User: What is the target, and where does the binder sit?

Reply: It is a SAP domain-containing protein from Staphylococcus, possibly just one domain of it. The site is a mostly helical surface near the C-terminal end, where a 73-residue minibinder rests two helices.

User: Here is the target: MNLNTDDLITLHTNINRQVGKEIFPSGLRAYGEKSILKSIQKLIEDDKLVIKKDVENSLNYFTVSQLRELLKNNNLPISGTKPKLIQRVKENFGSIQNIELPSYYDATDEGIFLIRDTKYLMHFITSWDHISYKQAFYIAEHYIDNTCEDKILAIYDYKLSKKDNNNDLMAIYRALWVLLQS

And here is the starting binder: MEEEKEEKEFKEMLKKKVKELQELLPKYQKAMGNGGDGDEEAIEEIADLLKSGIRKLIKLYREYLKFRRKRRS

Co-folded model of the target and the binder:
């Protein structure tokens, strides 16, 4: 199944995120709940994402209030920080009745490789260098070796190799300056 | 350490190139912001210097990243 750039962004923003609380970067474009869920379904069908539910990770998705209510309903102490509350639920999991663990999205092995290969896109959703994330994807797919490990820099070099780029020089420099600070 | 020295040298080269570009930026902005005859030739000359400098910065940064990746392997 062919994944588009919005599917790839959805992959990056929903890995390790609770089912039912899916997101897409606000302000990037109009991409409603229906579109987000459609992208997630495509990612699951393409073996990039999987839904998981387990004691080790699912408890992280409860709020402090939810954790305290769960403990209180099972006659356990409700004091402490969120990590302490989670640990207490884990230690007493066998005696806690009617717990419905939150489900969350995890990456498959193929998803991990795809996240690594497309990580550069996440740079271009927040940059203001006149290179859209869709343009970055097109450049990477057509003009940059798929084994390249510094695709952000290669995309900038590609743009600078073109003659009609004087309007982009300041934006690219600013983006590089920010990148160097990290 | 050989690795600490080499990393310091990369960072020094990157800082130097950034400083060179920072000195060009006011000249480029002035050429772009001041209308008038002859500004297009000055803009093109400064733009060429800036473009060349930015591409050299990219090249240095890519070499630095290659250095960083070898340390992790």
């Amino acid at each position: 199944m062919n994944l588009n750039t919005d599917d790839l962004i959805t992959l990056h923003t929903n890995i390790n995120r609770q089912v039912g609380k899916e997101i897409f970067p606000s302000g990037l474009r109009a991409y409603g709940e229906k579109s987000i869920l459609k992208s997630i379904q495509k990612l699951i069908e393409d073996d990039k994402l999987v839904i998981k539910k387990d004691v080790e990770n699912s408890l992280n998705y409860f709020t402090v209030s939810q954790l305290r209510e769960l403990l209180k309903n099972n006659n356990l102490p409700i004091s402490g920080t969120k990590p302490k509350l989670i640990q207490r639920v884990k230690e007493n999991f066998g005696s806690i009745q009617n717990i419905e663990l939150p489900s969350y999205y995890d990456a498959t092995d193929e998803g991990i490789f795809l996240i690594r290969d497309t990580k550069y896109l996440m740079h271009f959703i927040t940059s203001w260098d006149h290179i859209s994330y869709k343009q970055a994807f097109y450049i990477a797919e057509h003009y940059i070796d798929n084994t390249c490990e510094d695709k952000i820099l290669a995309i900038y070099d590609y743009k600078l190799s073109k003659k009609d780029n004087n309007n982009d020089l300041m934006a690219i420099y600013r983006a590089l300056w920010v990148l160097l600070q990290s | 350490m050989e690795e600490e020295k080499e990393e310091k040298e990369f960072k020094e080269m990157l800082k130097k190139k950034v400083k060179e570009l920072q000195e060009l930026l006011p000249k480029y902005q002035k050429a772009m912001g001041n209308g008038g005859d002859g500004d297009e030739e000055a803009i093109e000359e400064i733009a060429d210097l800036l473009k060349s400098g930015i591409r050299k910065l990219i090249k240095l940064y890519r070499e630095y990243l290659k250095f960083r990746r070898k340390r992790r392997s």

Reply: The site spans target residues 148 to 180, so every residue we discuss numbered 73 or below is the binder's. All structures and binding effects here are computed, not measured. Each variant is built on and compared with the incumbent, the best design so far.

User: What does K51R do? Lys51, in helix 2, packs against the target's Leu160 and Leu169 and hydrogen-bonds to Asn165.

Reply: It is predicted to strengthen binding and becomes the incumbent. Arg51 keeps those contacts, lies against Lys163, and adds hydrogen bonds to Asn166 and the Lys162 backbone. The binder's Asp48 also gains a salt bridge with Lys163. Arginine's branched tip probably engages more of this polar loop than lysine can.

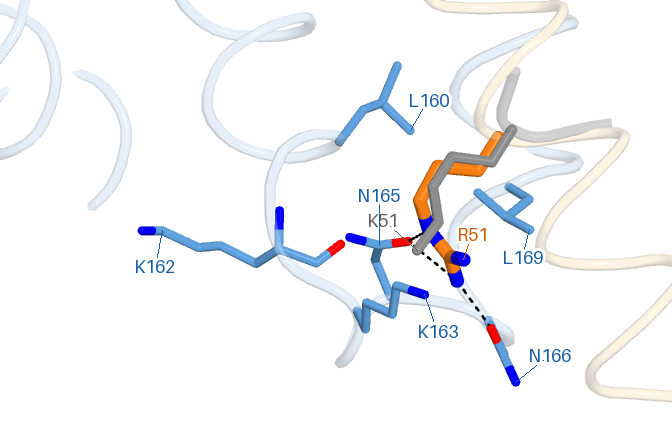
K51R, with the old side chain gray, the new one orange, and target residues including Lys162, Asn165 and Asn166 blue. Only one of the repeated predictions is pictured each time, with dashes for its possible hydrogen bonds; the text goes by what most predictions agree on, which may be fewer bonds.

User: How about L25F/R62P? Leu25, in helix 1, rests on Met170 and Tyr173. Arg62, in helix 2, touches Leu153 and Ala154 and forms a salt bridge with Asp150.

Reply: The pair is predicted to weaken binding. Phe25 adds Leu169, but Pro62 has no steady target contact, Arg69 leaves Glu149, and Tyr28 comes off Met170. Proline lacks a backbone amide hydrogen and may distort the helix, though this variant alone cannot assign blame.

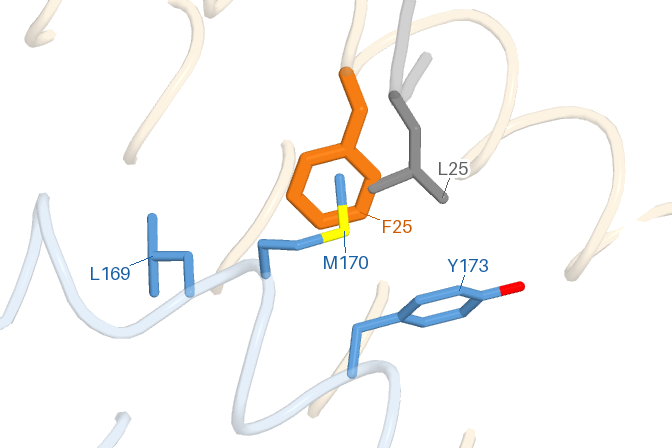
L25F beside the target's Leu169, Met170 and Tyr173.

User: And Q29H/I58R? Gln29 only grazes Met170, while Ile58 sits among Leu153, Tyr156, Asp157 and Leu176.

Reply: Predicted binding weakens sharply. The complex cannot be placed with confidence, so the new contacts are unknown. A long, charged side chain in the largely hydrophobic pocket around position 58 is the likelier problem, but His29 may contribute.

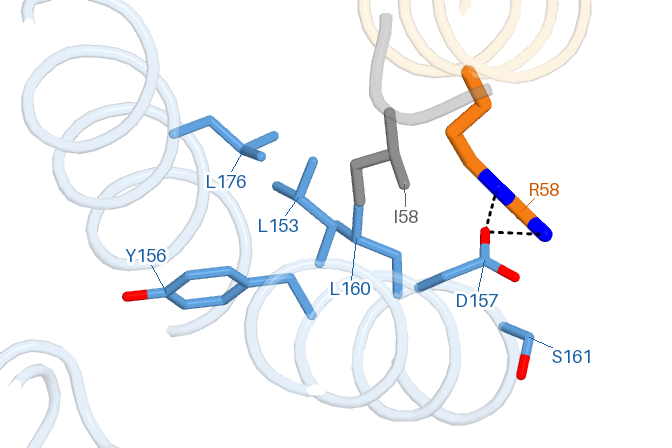
I58R with the target's Leu153, Tyr156, Asp157 and Leu176.

User: What about Q22E/E44R? Gln22, in helix 1, brushes Tyr173 and Trp177, and Glu44, in helix 2, hydrogen-bonds to Asn166.

Reply: Binding is predicted to stay about the same, so the incumbent stands. Glu22 packs against Tyr173 and hydrogen-bonds to it. Arg44 finds no steady partner, and the Asp48–Lys163 and Arg51–Lys162 links disappear. Gains and losses may cancel.

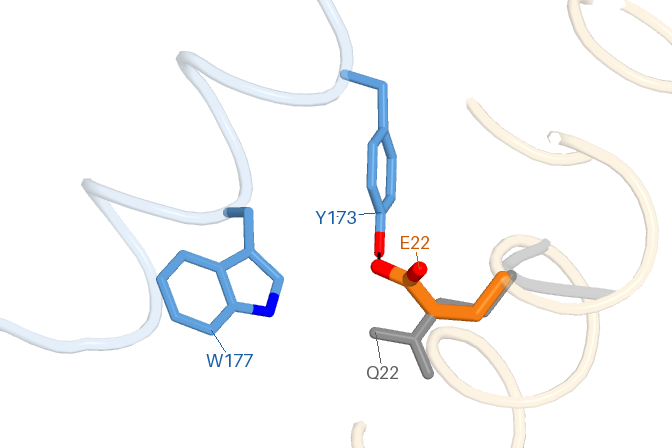
Q22E near the target's Tyr173 and Trp177.

User: Suppose that same lightly engaged glutamine changes alone, as Q22W?

Reply: That is predicted to weaken binding. Trp22 hardly reaches Tyr173, and although the Val18 backbone gains a hydrogen bond to that tyrosine, Leu50 loses Leu169. The large ring seems to shift the fit without adding useful packing.

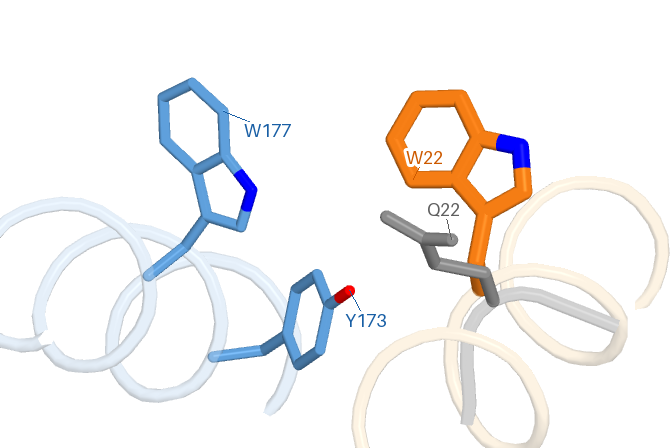
Q22W alongside the target's Tyr173 and Trp177.

User: What does L25F do by itself, replacing the leucine on Met170 and Tyr173?

Reply: It leaves predicted binding essentially unchanged and is not kept. Phe25 adds Leu169 while Tyr28 loses Met170, apparently an even trade. This points to proline as the main liability in L25F/R62P.

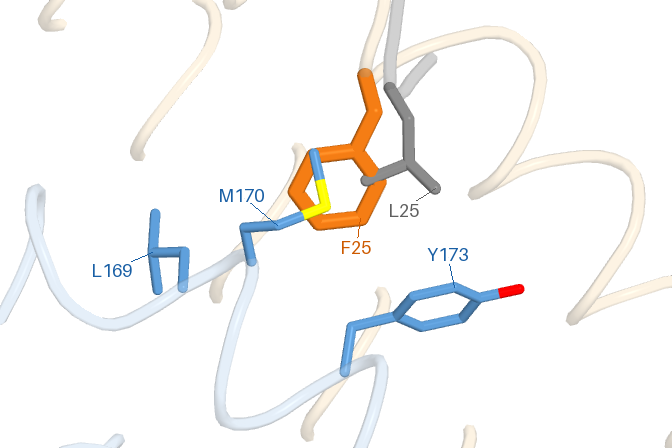
L25F against the target's Leu169, Met170 and Tyr173.

User: Consider A47E/R55V, both in helix 2. Ala47 skims Asn166 and Leu169. Arg55 forms a salt bridge with Asp157 and lies across Leu160 and Ser161.

Reply: Together they are predicted to weaken binding greatly. Glu47 packs on Leu169, but Val55 scarcely reaches Leu160. Arg62 picks up Asp157 and Arg69 picks up Asp150, while Tyr28 and Glu44 lose their bonds to Asn166, and Leu25 leaves Tyr173. Losing arginine's charge and reach plausibly unsettles the interface, although Glu47 could share the blame.

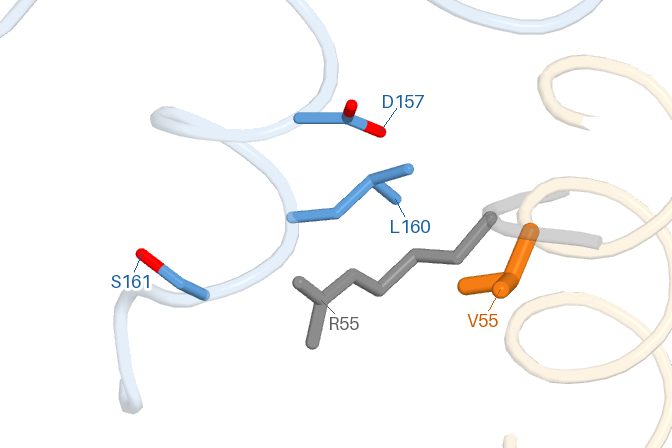
R55V facing the target's Asp157, Leu160 and Ser161.

User: And A47P alone, at that alanine beside Asn166 and Leu169?

Reply: The predictions show little change in binding. Pro47 packs against Asn166, and the binder's Met32 reaches Asn166 and Asn167, but the Glu44–Asn166, Asp48–Lys163 and Arg51–Lys162 links go. Proline may be tolerated because this position is nearer the start of the helix.

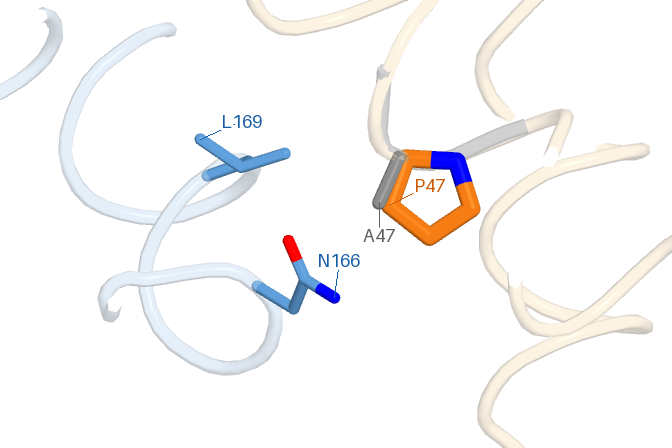
A47P next to the target's Asn166 and Leu169.

User: What if the same alanine grows, with A47F?

Reply: Again, predicted binding holds about level. Phe47 rests on Asn166 and Met32 touches Asn167, while Glu44 loses its hydrogen bond. There seems to be room here but little reward for filling it, so Ala47 stays.

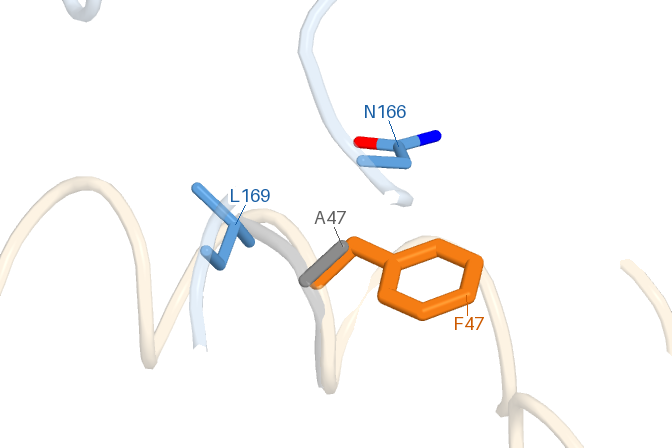
A47F with the target's Asn166 and Leu169.

User: How does L25I/I54V fare? Leu25 contacts Met170 and Tyr173, and the incumbent's Ile54, in helix 2, contacts Leu160.

Reply: This variant is predicted to weaken binding. Ile25 keeps both partners, and Val54 touches Tyr173 as well as Leu160, but the Asp48–Lys163 and Arg51–Lys162 links are lost. Those also vanish in neutral variants, so the contacts don't explain the drop well. Subtly poorer packing at either position is possible.

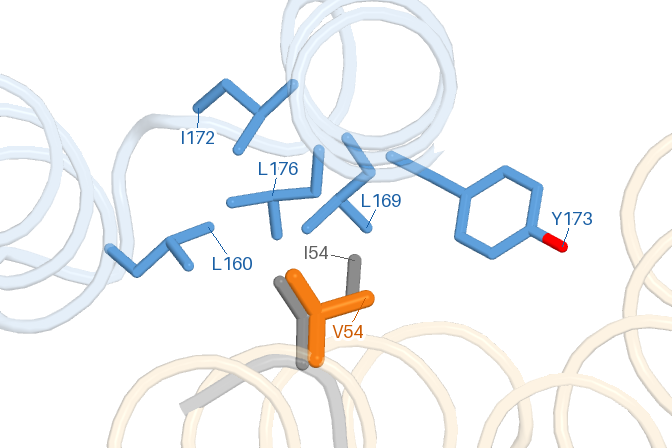
I54V among the target's Leu160, Leu169 and Tyr173.

User: What about Q22M/Y61I? Gln22 is at the edge of Tyr173 and Trp177. Tyr61, in helix 2, packs on Leu153, Leu179 and Leu180 and hydrogen-bonds to the Leu179 backbone.

Reply: Weaker binding is predicted. Met22 makes only glancing contact with Tyr173. Ile61 keeps Leu153 and Leu180 but loses Leu179, and the binder's Leu57 comes off Leu180. A short, branched side chain may cover this leucine patch poorly, though the two effects cannot be separated.

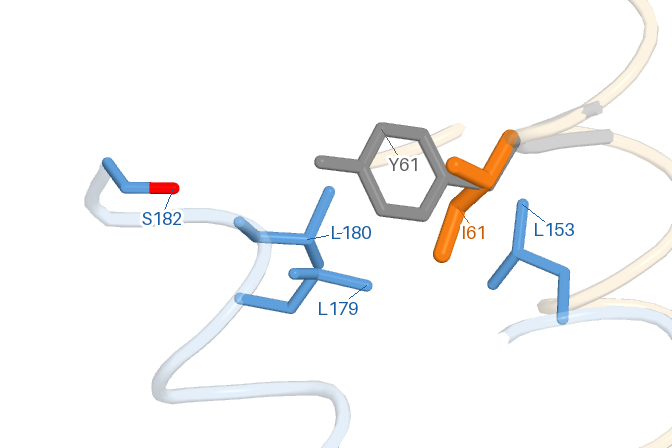
Y61I near the target's Leu153, Leu179 and Leu180.

User: And L65Y? Leu65, further along helix 2, just brushes Asp150 and Leu153.

Reply: It is predicted to weaken binding. Tyr65 does pack against Leu153, but Leu57 loses Leu180 and Tyr61 loses its hydrogen bond to Leu179. The extra bulk probably displaces neighbors that were better seated.

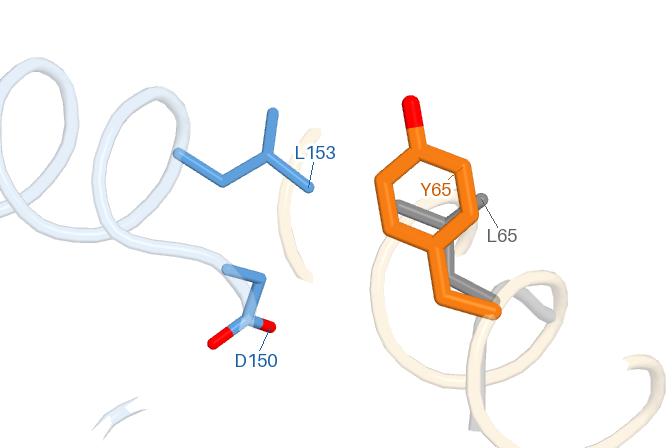
L65Y beside the target's Asp150 and Leu153.

User: Take V18L/R62M. Val18, in helix 1, lightly touches Tyr173, Trp177 and Leu180. Arg62 pairs with Asp150 and rests on Leu153 and Ala154.

Reply: No clear change in binding is predicted, and neither substitution is kept. Leu18 packs against all of valine's neighbors, and its backbone hydrogen-bonds to Tyr173. Met62 retains Leu153 and Ala154, while Arg69 switches its salt bridge from Glu149 to Asp150. Arg62's charge looks replaceable, at least with these compensations.

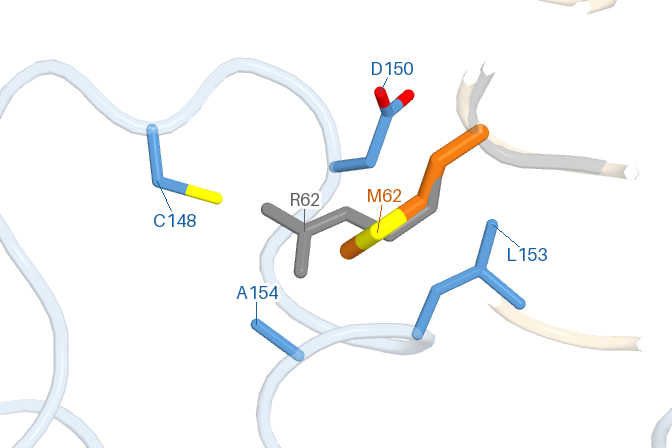
R62M with the target's Asp150, Leu153 and Ala154.

User: What happens with E44A/A47G? Glu44 bonds to Asn166, and Ala47 grazes Asn166 and Leu169.

Reply: Predicted binding is much as before, and the incumbent remains. Ala44 has no steady contact, Gly47 stays marginal, and the Asp48–Lys163 and Arg51–Lys162 links drop out. These polar contacts at the rim probably contribute little, perhaps because water competes for them.

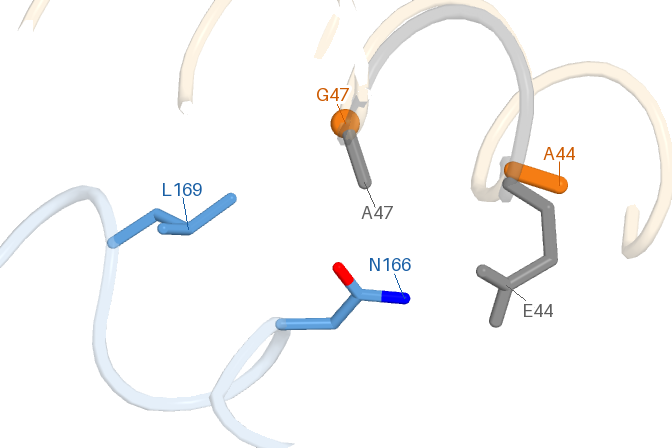
E44A and A47G near the target's Asn166 and Leu169.

User: How about Y28R/I58V? Tyr28, in helix 1, packs on Leu169 and Met170 and hydrogen-bonds to the Asn166 backbone. Ile58 contacts Leu153, Tyr156, Asp157 and Leu176.

Reply: These substitutions are predicted to weaken binding. Arg28 preserves the hydrogen bond but not the packing, Val58 no longer reaches Tyr156, and Leu50 loses Leu169. Both changes give up nonpolar contact, so either or both could be responsible.

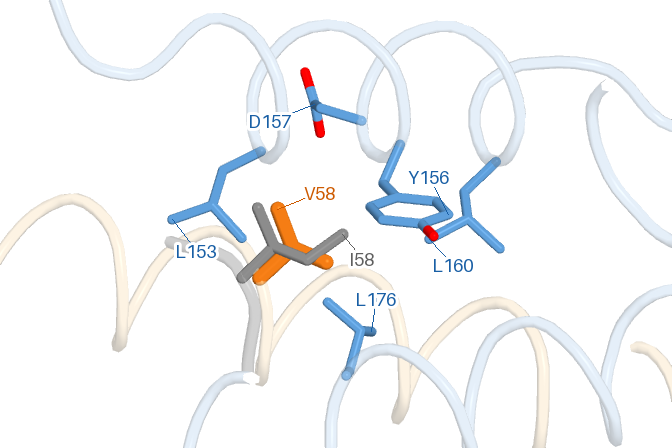
I58V amid the target's Leu153, Tyr156, Asp157 and Leu176.

User: And Q22D/Y61M? Gln22 skims Tyr173 and Trp177, and Tyr61 covers Leu153, Leu179 and Leu180, bonding to the Leu179 backbone.

Reply: The combination is predicted to strengthen binding and becomes the incumbent. Asp22 hydrogen-bonds to Tyr173, as does the Val18 backbone. Met61 gives up Leu179 but reaches Leu176 while holding Leu153 and Leu180. A carboxylate suits the tyrosine hydroxyl, and flexible methionine may settle between the leucines better than tyrosine or isoleucine. Neither substitution appears alone, so the credit belongs to the pair.

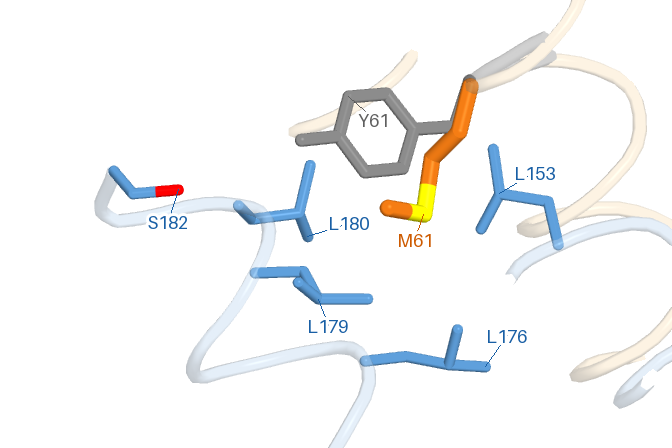
Y61M among the target's Leu153, Leu176, Leu179 and Leu180.

User: Which design is best overall?

Reply: The one carrying Q22D/K51R/Y61M. It is predicted to bind far more strongly than the starting design, and its modelled interface is confident.

Its sequence is: MEEEKEEKEFKEMLKKKVKELDELLPKYQKAMGNGGDGDEEAIEEIADLLRSGIRKLIKLMREYLKFRRKRRS

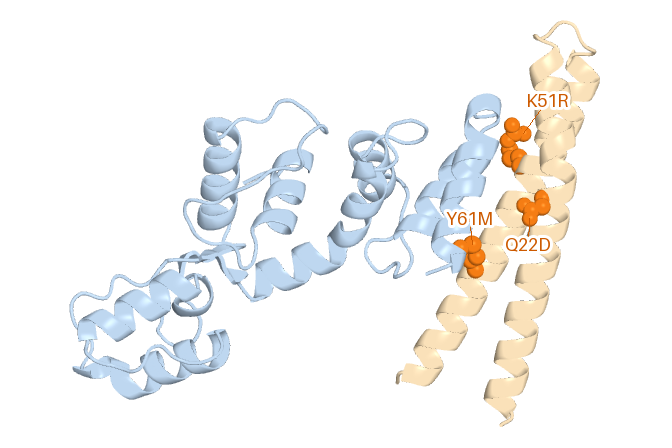
The final complex, with the target pale blue, the binder pale orange, and side chains that differ from the start as orange spheres.

User: So what does this target want from a binder?

Reply: The predictions favor a hydrophobic center with well-placed polar partners around it. On helix 2, Ile54, Leu57, Ile58 and Met61 cover the target's Leu153, Tyr156, Leu160, Leu169, Leu176 and Leu180. On helix 1, Leu21, Leu25 and Tyr28 cover Met170 and Tyr173, with phenylalanine tolerated at 25.

Arginine at 51, facing the loop around Lys162 and Asn165, is the only predicted gain isolated to one substitution. The predictions also favor keeping Arg55 opposite Asp157, and aspartate at 22 toward Tyr173 together with methionine at 61. Positions 44 and 47 are mostly forgiving.

They disfavor bulky aromatics at 22 and 65, and proline at 62. On evidence from paired substitutions only, they also argue against charge at 58, valine at 54, 55 or 58, isoleucine at 61, and losing the ring at 28.